# Building a nanobody interface against an isochorismatase family protein

## The two chains and the site

The target is an isochorismatase family protein from an unclassified *Acinetobacter*, and the chain used here may be only one domain of it. The binder is a nanobody: a single antibody domain that makes contact mostly through three loops, CDR1, CDR2 and CDR3. Both chains are numbered sequentially from their first residue, so the binder's numbers do not follow an antibody scheme.

Target sequence: MSAPQNKQALIVLDMQNGLFHAPQPPFEAHQLLQNINQLIDYAHLKQIPVFAIRHVGSDHTPLASTSPLTQFIAELNIDHDLDQVLEKTRPNCFFQTNLEQRLKSLNIQELIVCGLKTEFCIDSTCRAAKDLRCN

Starting nanobody: QVQLVESGGGLVQPGRSLRLSCAASGYDKSFRVAAWYRQAPGKQRELVASILKNGGSGYADSVKGRFTISRDNGKNTVYLQMNSLKPEDTAVYYCNVLYTDYWGQGTQVTVSS

Predicted starting complex, target first:
Amino acid sequence: MSAPQNKQALIVLDMQNGLFHAPQPPFEAHQLLQNINQLIDYAHLKQIPVFAIRHVGSDHTPLASTSPLTQFIAELNIDHDLDQVLEKTRPNCFFQTNLEQRLKSLNIQELIVCGLKTEFCIDSTCRAAKDLRCN
Amino acid sequence: QVQLVESGGGLVQPGRSLRLSCAASGYDKSFRVAAWYRQAPGKQRELVASILKNGGSGYADSVKGRFTISRDNGKNTVYLQMNSLKPEDTAVYYCNVLYTDYWGQGTQVTVSS
Repeated sequence: MSAPQNKQALIVLDMQNGLFHAPQPPFEAHQLLQNINQLIDYAHLKQIPVFAIRHVGSDHTPLASTSPLTQFIAELNIDHDLDQVLEKTRPNCFFQTNLEQRLKSLNIQELIVCGLKTEFCIDSTCRAAKDLRCN
Repeated sequence: QVQLVESGGGLVQPGRSLRLSCAASGYDKSFRVAAWYRQAPGKQRELVASILKNGGSGYADSVKGRFTISRDNGKNTVYLQMNSLKPEDTAVYYCNVLYTDYWGQGTQVTVSS
């Protein structure tokens, strides 16, 4: 590795059926989806790793990992052979996931975060990413 | 199990053209993204061009306007048309279709008088 570049990764949060198609859908959901898909396409063209993360809950509930509600929406431009898919159970996407290990193995220094959110989910992930950054 | 075979390289004079091909096997779908990289002696491998399944493409600044990436999704084949070749384009050219370390042997392109 010669000159360090800010190696980036794209984190796509919670673009799943139960949140995107909820009775109170995200504000301007169509435009949000277009913007997220443009970021994913850009990441693919630039060879920026993409991590798609979905929120799941307990088995035998509507939020089980096998539930249609927790599956990614069909319109999301992720590729399950190319992109990395993770499940999380908390707003902090590092909690009890292998995300940190995957980012370190790719020497990732900067995160681009997008997705469906309450301010809580995105803020918690950004704070955890800062805490894991070593000096 | 994905295997990549690059071809089409050679020795050419500055200003001439070459067309590289990359045949991918061992994968039964069309790749969402495919890319060409190159590596000159003593340098790191660098991204040259990339193309999405829908045809959207991107290029390194050093090759914009001279190189064109294209693909045939039915054959899982990716092409790089290299026009107006310069000595600085001398390198081994590799294709890549996943972010992982699936690299073929590459194809040598040498541009010199």

Everything below is computed, not measured: the complexes are modelled structures, and the binding effects were predicted from those models.

The site on the target combines a helical stretch (D41, H44, L45 and K46) with nearby loops (Q47, I48 and P49, then N77 to L82). It is chemically mixed. D41, D79 and D81 are acidic, L45, I48 and L82 are greasy, and Q47 and N77 are polar.

In the starting model, CDR1 faced the acidic loop. The binder's Y27 and K29 both reached D81, K29 through a salt bridge, while R32 formed a salt bridge with D79, hydrogen-bonded to the backbone of N77 and lay against H44. V33 also touched H44. In CDR2, S50 hydrogen-bonded to the backbone of L45, and L52 packed against D41 and L45. In CDR3, Y99 sat against Q47 and L82 and hydrogen-bonded to the backbone of I48. Two framework residues, Y37 and L47, added contacts around Q47 and K46.

Each step below tested a pair of replacements on the best design so far, called the baseline.

## CDR1 and CDR3 beside the loops

The first step combined R32K in CDR1 with L98G in CDR3. Here R32K plus L98G was predicted to keep binding steady, so the starting design remained the baseline. K32 still lay against H44 and D79 and kept the hydrogen bond to the backbone of N77, though the salt bridge with D79 was no longer seen. L98 had only grazed D81 and L82, so glycine gave up little there. Elsewhere, Y27 lost its contacts with D81, while Y99 gained a hydrogen bond to the backbone of L45. The level result may reflect lysine keeping a positive charge near D79.

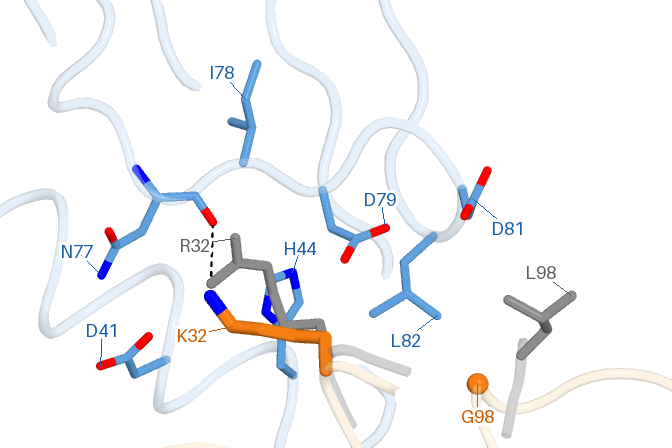
Close-up of R32K and L98G, with the old side chains in gray, the new ones in orange and target residues including H44, N77, D79 and L82 in blue. Only one of the repeated predictions is pictured each time, with dashes for its possible hydrogen bonds; the text goes by what most predictions agree on, which may be fewer bonds.

The second step made two polar replacements, L52N in CDR2 and Y99K in CDR3. Bottom line on L52N with Y99K: poorer predicted binding, and the baseline stood. L52 had packed against D41 and L45, and Y99 against Q47 and L82. The model gave no dependable placement for the pair, so the new contacts cannot be read. A plausible reason is that asparagine and lysine are poor substitutes for larger nonpolar surface beside L45 and L82.

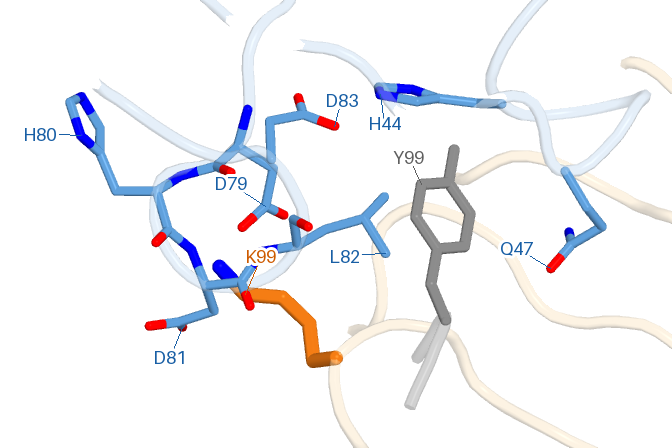
Close-up of Y99K laid onto the earlier design's pose, near the target's Q47, D81 and L82.

## The outer part of CDR2

Next came I51Y and S57D, both in CDR2. The I51Y and S57D variant was one to drop, predicted to bind the target worse, and the baseline did not change. Both original residues only brushed L45, so no major contact was at stake. The variant's own pose was too uncertain to show what went wrong. One possibility is that D57 added negative charge to a binder facing several target aspartates, but the pair does not reveal which replacement did the harm.

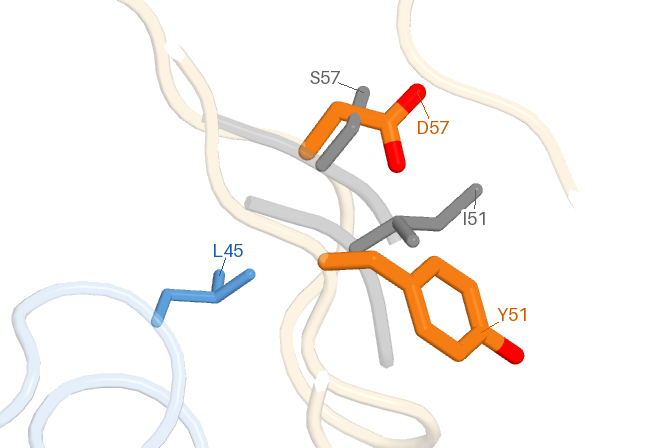
Close-up of I51Y and S57D laid onto the earlier design's pose, near the target's L45.

## Position 32, facing H44 and D79

This step paired R32Y in CDR1 with Y99F in CDR3. Relative to the baseline, R32Y plus Y99F was predicted to make the interaction with the target weaker, so neither was carried forward. R32 had supplied the salt bridge with D79 and the hydrogen bond to the backbone of N77. Tyrosine has no positive charge to offer D79, which may account for some of the loss. Y99F removed a hydroxyl group at the same time, and with no reliable pose the two effects cannot be separated.

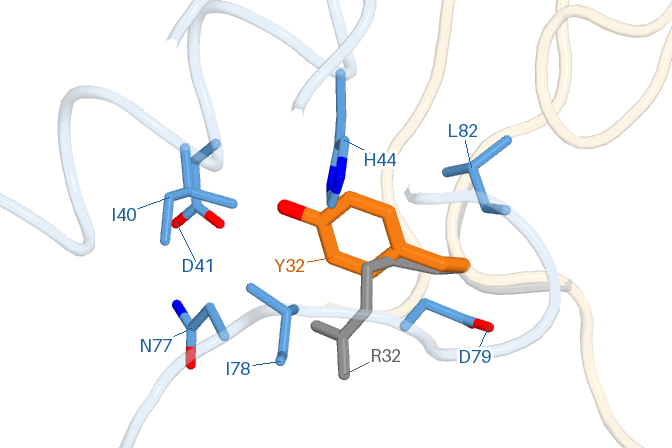
Close-up of R32Y laid onto the earlier design's pose, near the target's H44, N77 and D79.

R32Y was then tried with a different partner, L98I in CDR3. Here R32Y plus L98I was predicted to lower binding, and the baseline stayed in place. L98I swaps one greasy side chain for another of the same size at a spot that only skimmed D81 and L82. That makes the lost charge at position 32 the likelier cause, although the new interface was again not modelled with confidence.

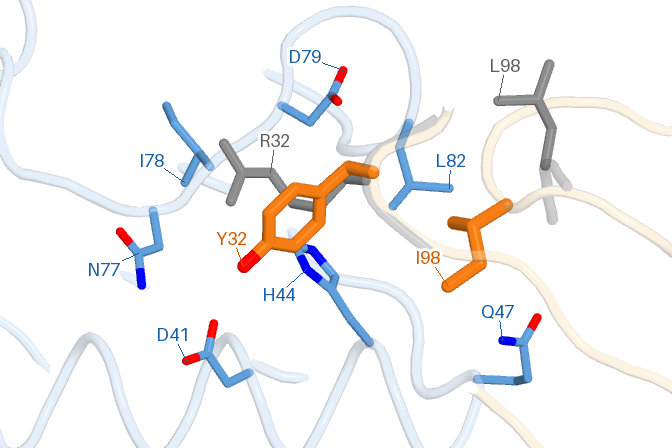
Close-up of R32Y and L98I laid onto the earlier design's pose, near the target's H44, N77, D79 and L82.

## Around L45 and Q47

Attention moved to S50I in CDR2 and V97L in CDR3. Bottom line on S50I with V97L: binding was predicted to be poorer, and the baseline held. S50 had used its side chain to hydrogen-bond to the backbone of L45, while V97 had no steady contact with the target. Isoleucine's side chain cannot form a hydrogen bond, so losing that link is a reasonable explanation. It remains tentative, because the variant's contacts were not resolved.

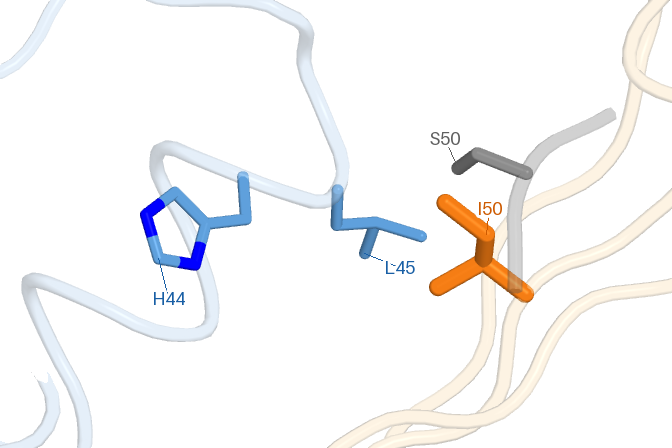
Close-up of S50I near the target's H44 and L45.

The following step brought together L52Y in CDR2 and Y99H in CDR3. The L52Y and Y99H variant was another to drop, with weaker predicted binding than the baseline, which was kept. L52 had been nestled against D41 and L45, and Y99 against Q47 and L82. Tyrosine is bulkier and more polar than leucine, so it may have suited the space beside L45 less well. The model settled on no clear arrangement, and Y99H could have contributed too.

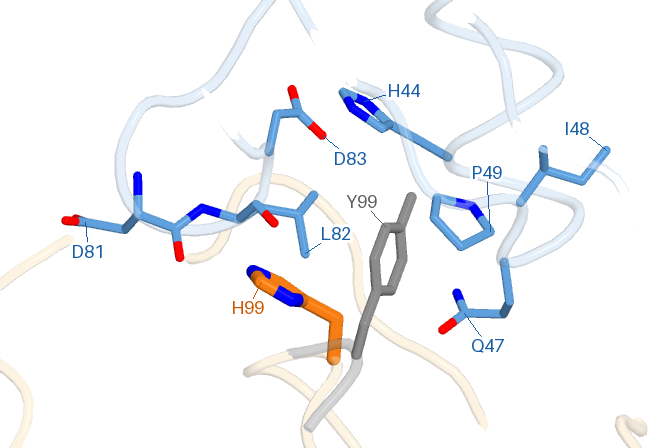
Close-up of Y99H laid onto the earlier design's pose, near the target's Q47, I48, P49 and L82.

A milder pair followed at the same two positions: L52M and Y99F. Relative to the baseline, L52M plus Y99F was predicted to make the interaction weaker, and the baseline stayed. Both replacements preserved much of the nonpolar character, yet the model found no trustworthy pose. Perhaps the flexible methionine filled the place beside L45 less well than leucine, but the contacts do not settle the matter.

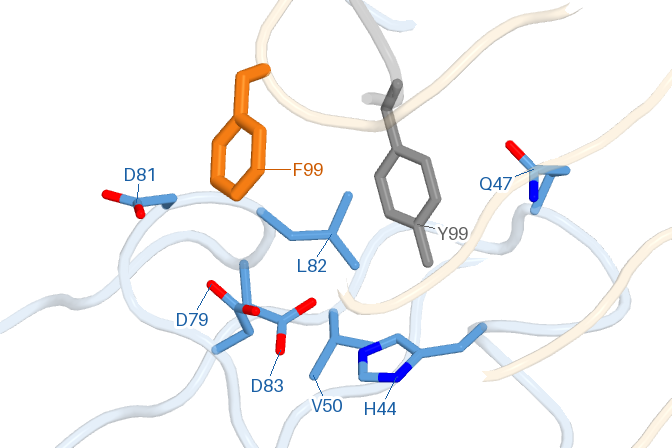
Close-up of Y99F laid onto the earlier design's pose, near the target's Q47, D81 and L82.

## Between CDR1 and CDR2

This step shortened two side chains, with R32N in CDR1 and L52A in CDR2. Here R32N plus L52A was expected to lower binding, and the baseline was retained. Asparagine gave up the positive charge facing D79, and alanine left much less greasy surface for L45. Either loss could matter, and the uncertain model does not assign shares.

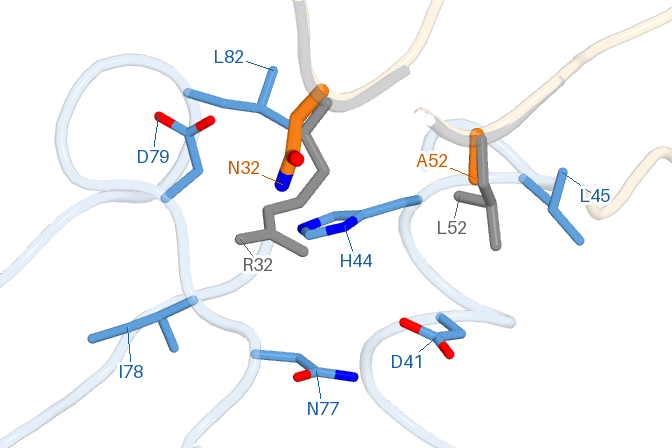
Close-up of R32N and L52A laid onto the earlier design's pose, near the target's D41, H44, L45 and D79.

R32K then returned, this time with G58Y in CDR2. Bottom line on R32K with G58Y: much improved predicted binding, and the pair became the new baseline. K32 lay against H44, D79 and L82 and hydrogen-bonded to N77. G58 had only grazed L45, whereas Y58 packed against both L45 and K46. Since R32K had been level when paired with L98G, the added tyrosine surface probably accounts for much of the gain, though G58Y was never tested alone.

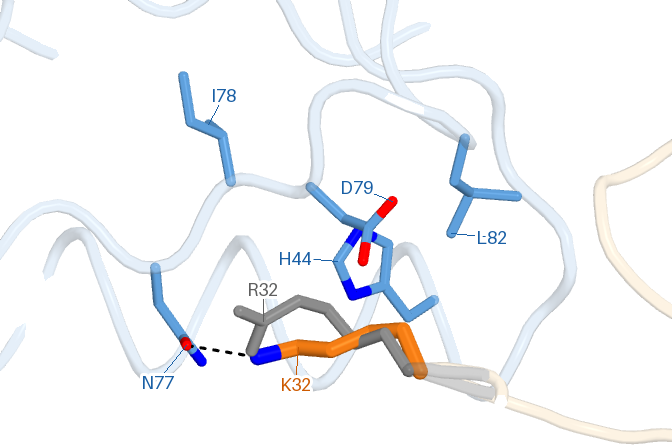
Close-up of R32K near the target's H44, N77, D79 and L82.

From that baseline, the next step combined S57T in CDR2 with T100L in CDR3. The S57T and T100L variant was a keeper, predicted to bind the target better, and it became the baseline. The contacts do not explain why. T57 grazed L45 just as S57 had, L100 made no steady contact, and Y99 even lost a hydrogen bond to the backbone of H44.

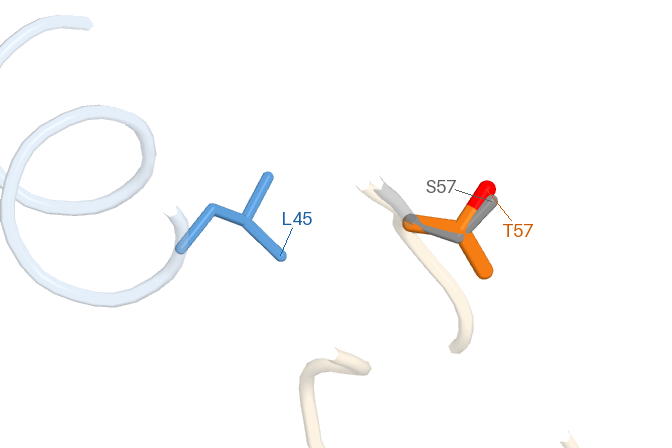
Close-up of S57T near the target's L45.

Position 32 was revisited with K32N, alongside G56Y in CDR2. Relative to the baseline, K32N plus G56Y was predicted to make the interaction weaker, so K32 and G56 stayed. N32 hydrogen-bonded to H44 but lost the contacts with N77 and D79. Y56 merely skimmed D41 and L45, though L52 gained contact with H44. The likely problem was the missing positive charge beside D79, with Y56 offering little in return.

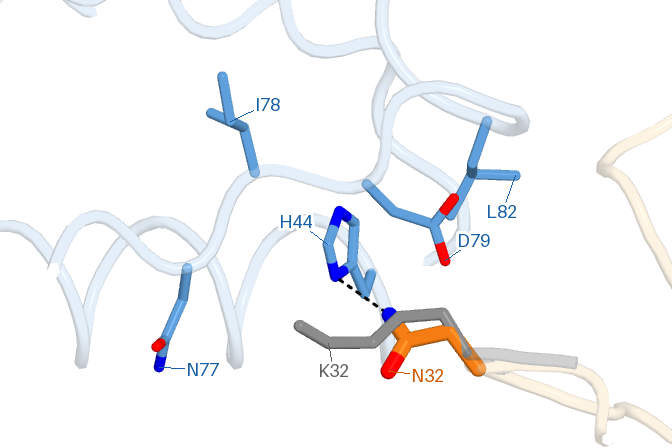
Close-up of K32N near the target's H44, N77, D79 and L82.

## CDR3 over Q47 and L82

Two methionines came next: N54M in CDR2 and Y99M in CDR3. Here N54M plus Y99M was predicted to raise binding, and the pair set a new baseline. M99 packed against Q47, I48, P49 and L82, where Y99 had covered only Q47 and L82. V33 also gained contact with L82. M54 made no steady contact, so the broader nonpolar coverage by M99 is the more visible explanation, though not an isolated one.

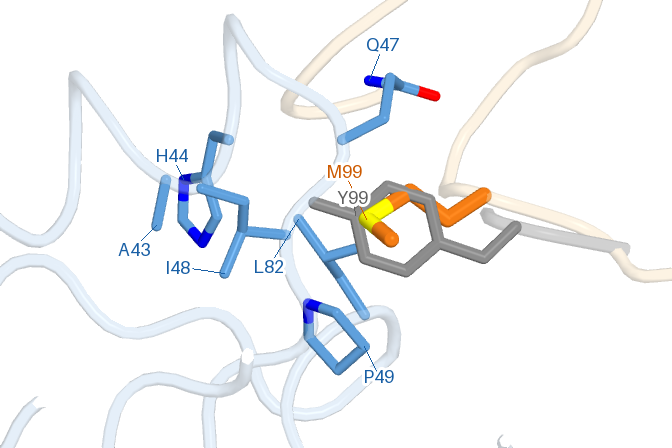
Close-up of Y99M near the target's Q47, I48, P49 and L82.

## Both ends of the interface

In CDR1, K29V was combined with V33A. Bottom line on K29V with V33A: far poorer predicted binding, and the baseline was unchanged. K29 had formed the salt bridge with D81, which valine cannot do. V33 had touched H44 and L82, and alanine offers less surface for them. Both losses fit the outcome, but no confident model of the variant exists to weigh them.

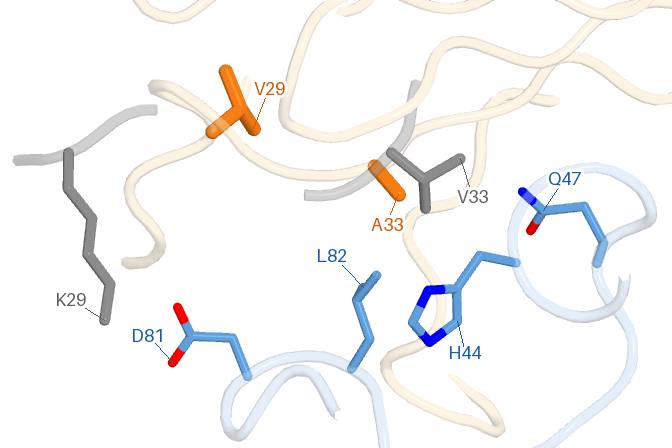
Close-up of K29V and V33A near the target's H44, D81 and L82.

The last step paired L52Y with T57V, both in CDR2. The L52Y and T57V variant was one to drop, predicted to bind the target far worse, and the baseline remained. T57 had only brushed L45, while L52 packed against both D41 and L45. As L52Y had also failed beside Y99H, a poor fit for tyrosine at position 52 is the likelier reason, even without a clear pose.

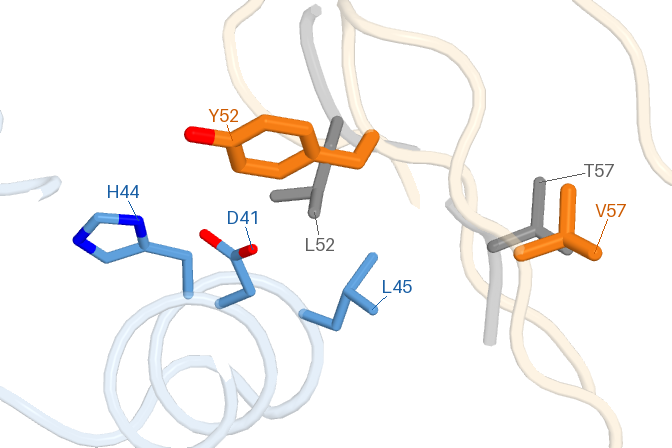
Close-up of L52Y and T57V near the target's D41, H44 and L45.

## The finished interface

The best design was therefore the one from the N54M and Y99M step. It carries R32K, N54M, S57T, G58Y, Y99M and T100L, and it was predicted to bind far better than the starting nanobody.

Final nanobody: QVQLVESGGGLVQPGRSLRLSCAASGYDKSFKVAAWYRQAPGKQRELVASILKMGGTYYADSVKGRFTISRDNGKNTVYLQMNSLKPEDTAVYYCNVLMLDYWGQGTQVTVSS

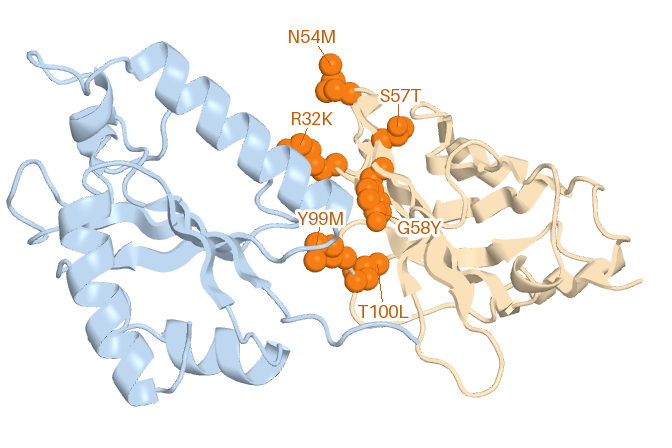
The whole final complex, with the target in pale blue, the binder in pale orange and the side chains that differ from the start as orange spheres.

## What this target wants from a binder

The predictions favor positive charge facing the acidic loop. K29 pairs with D81, and position 32 wants lysine or arginine near D79 and N77. Tyrosine and asparagine at 32 each fell short in two different pairings. Y27 adds a further contact with D81, and V33 supplies a small greasy surface for H44 and L82.

Around L45, the predictions favor keeping L52. Asparagine, alanine, methionine and tyrosine all came out worse there, although always with a partner replacement. S50 is worth keeping for its hydrogen bond to the backbone of L45, and a large aromatic residue at 58 looks useful across L45 and K46.

Over Q47, I48, P49 and L82, position 99 appears to suit a long, flexible, nonpolar side chain such as methionine. Lysine, histidine and phenylalanine were in losing pairs, so their individual effects remain uncertain. The framework residues Y37 and L47 support this area through Q47 and K46.

What to avoid, on these predictions, is removing positive charge opposite the aspartates or replacing L52. The benefits of T57, L100 and M54 are harder to teach from, because their contacts offer no clear reason for them.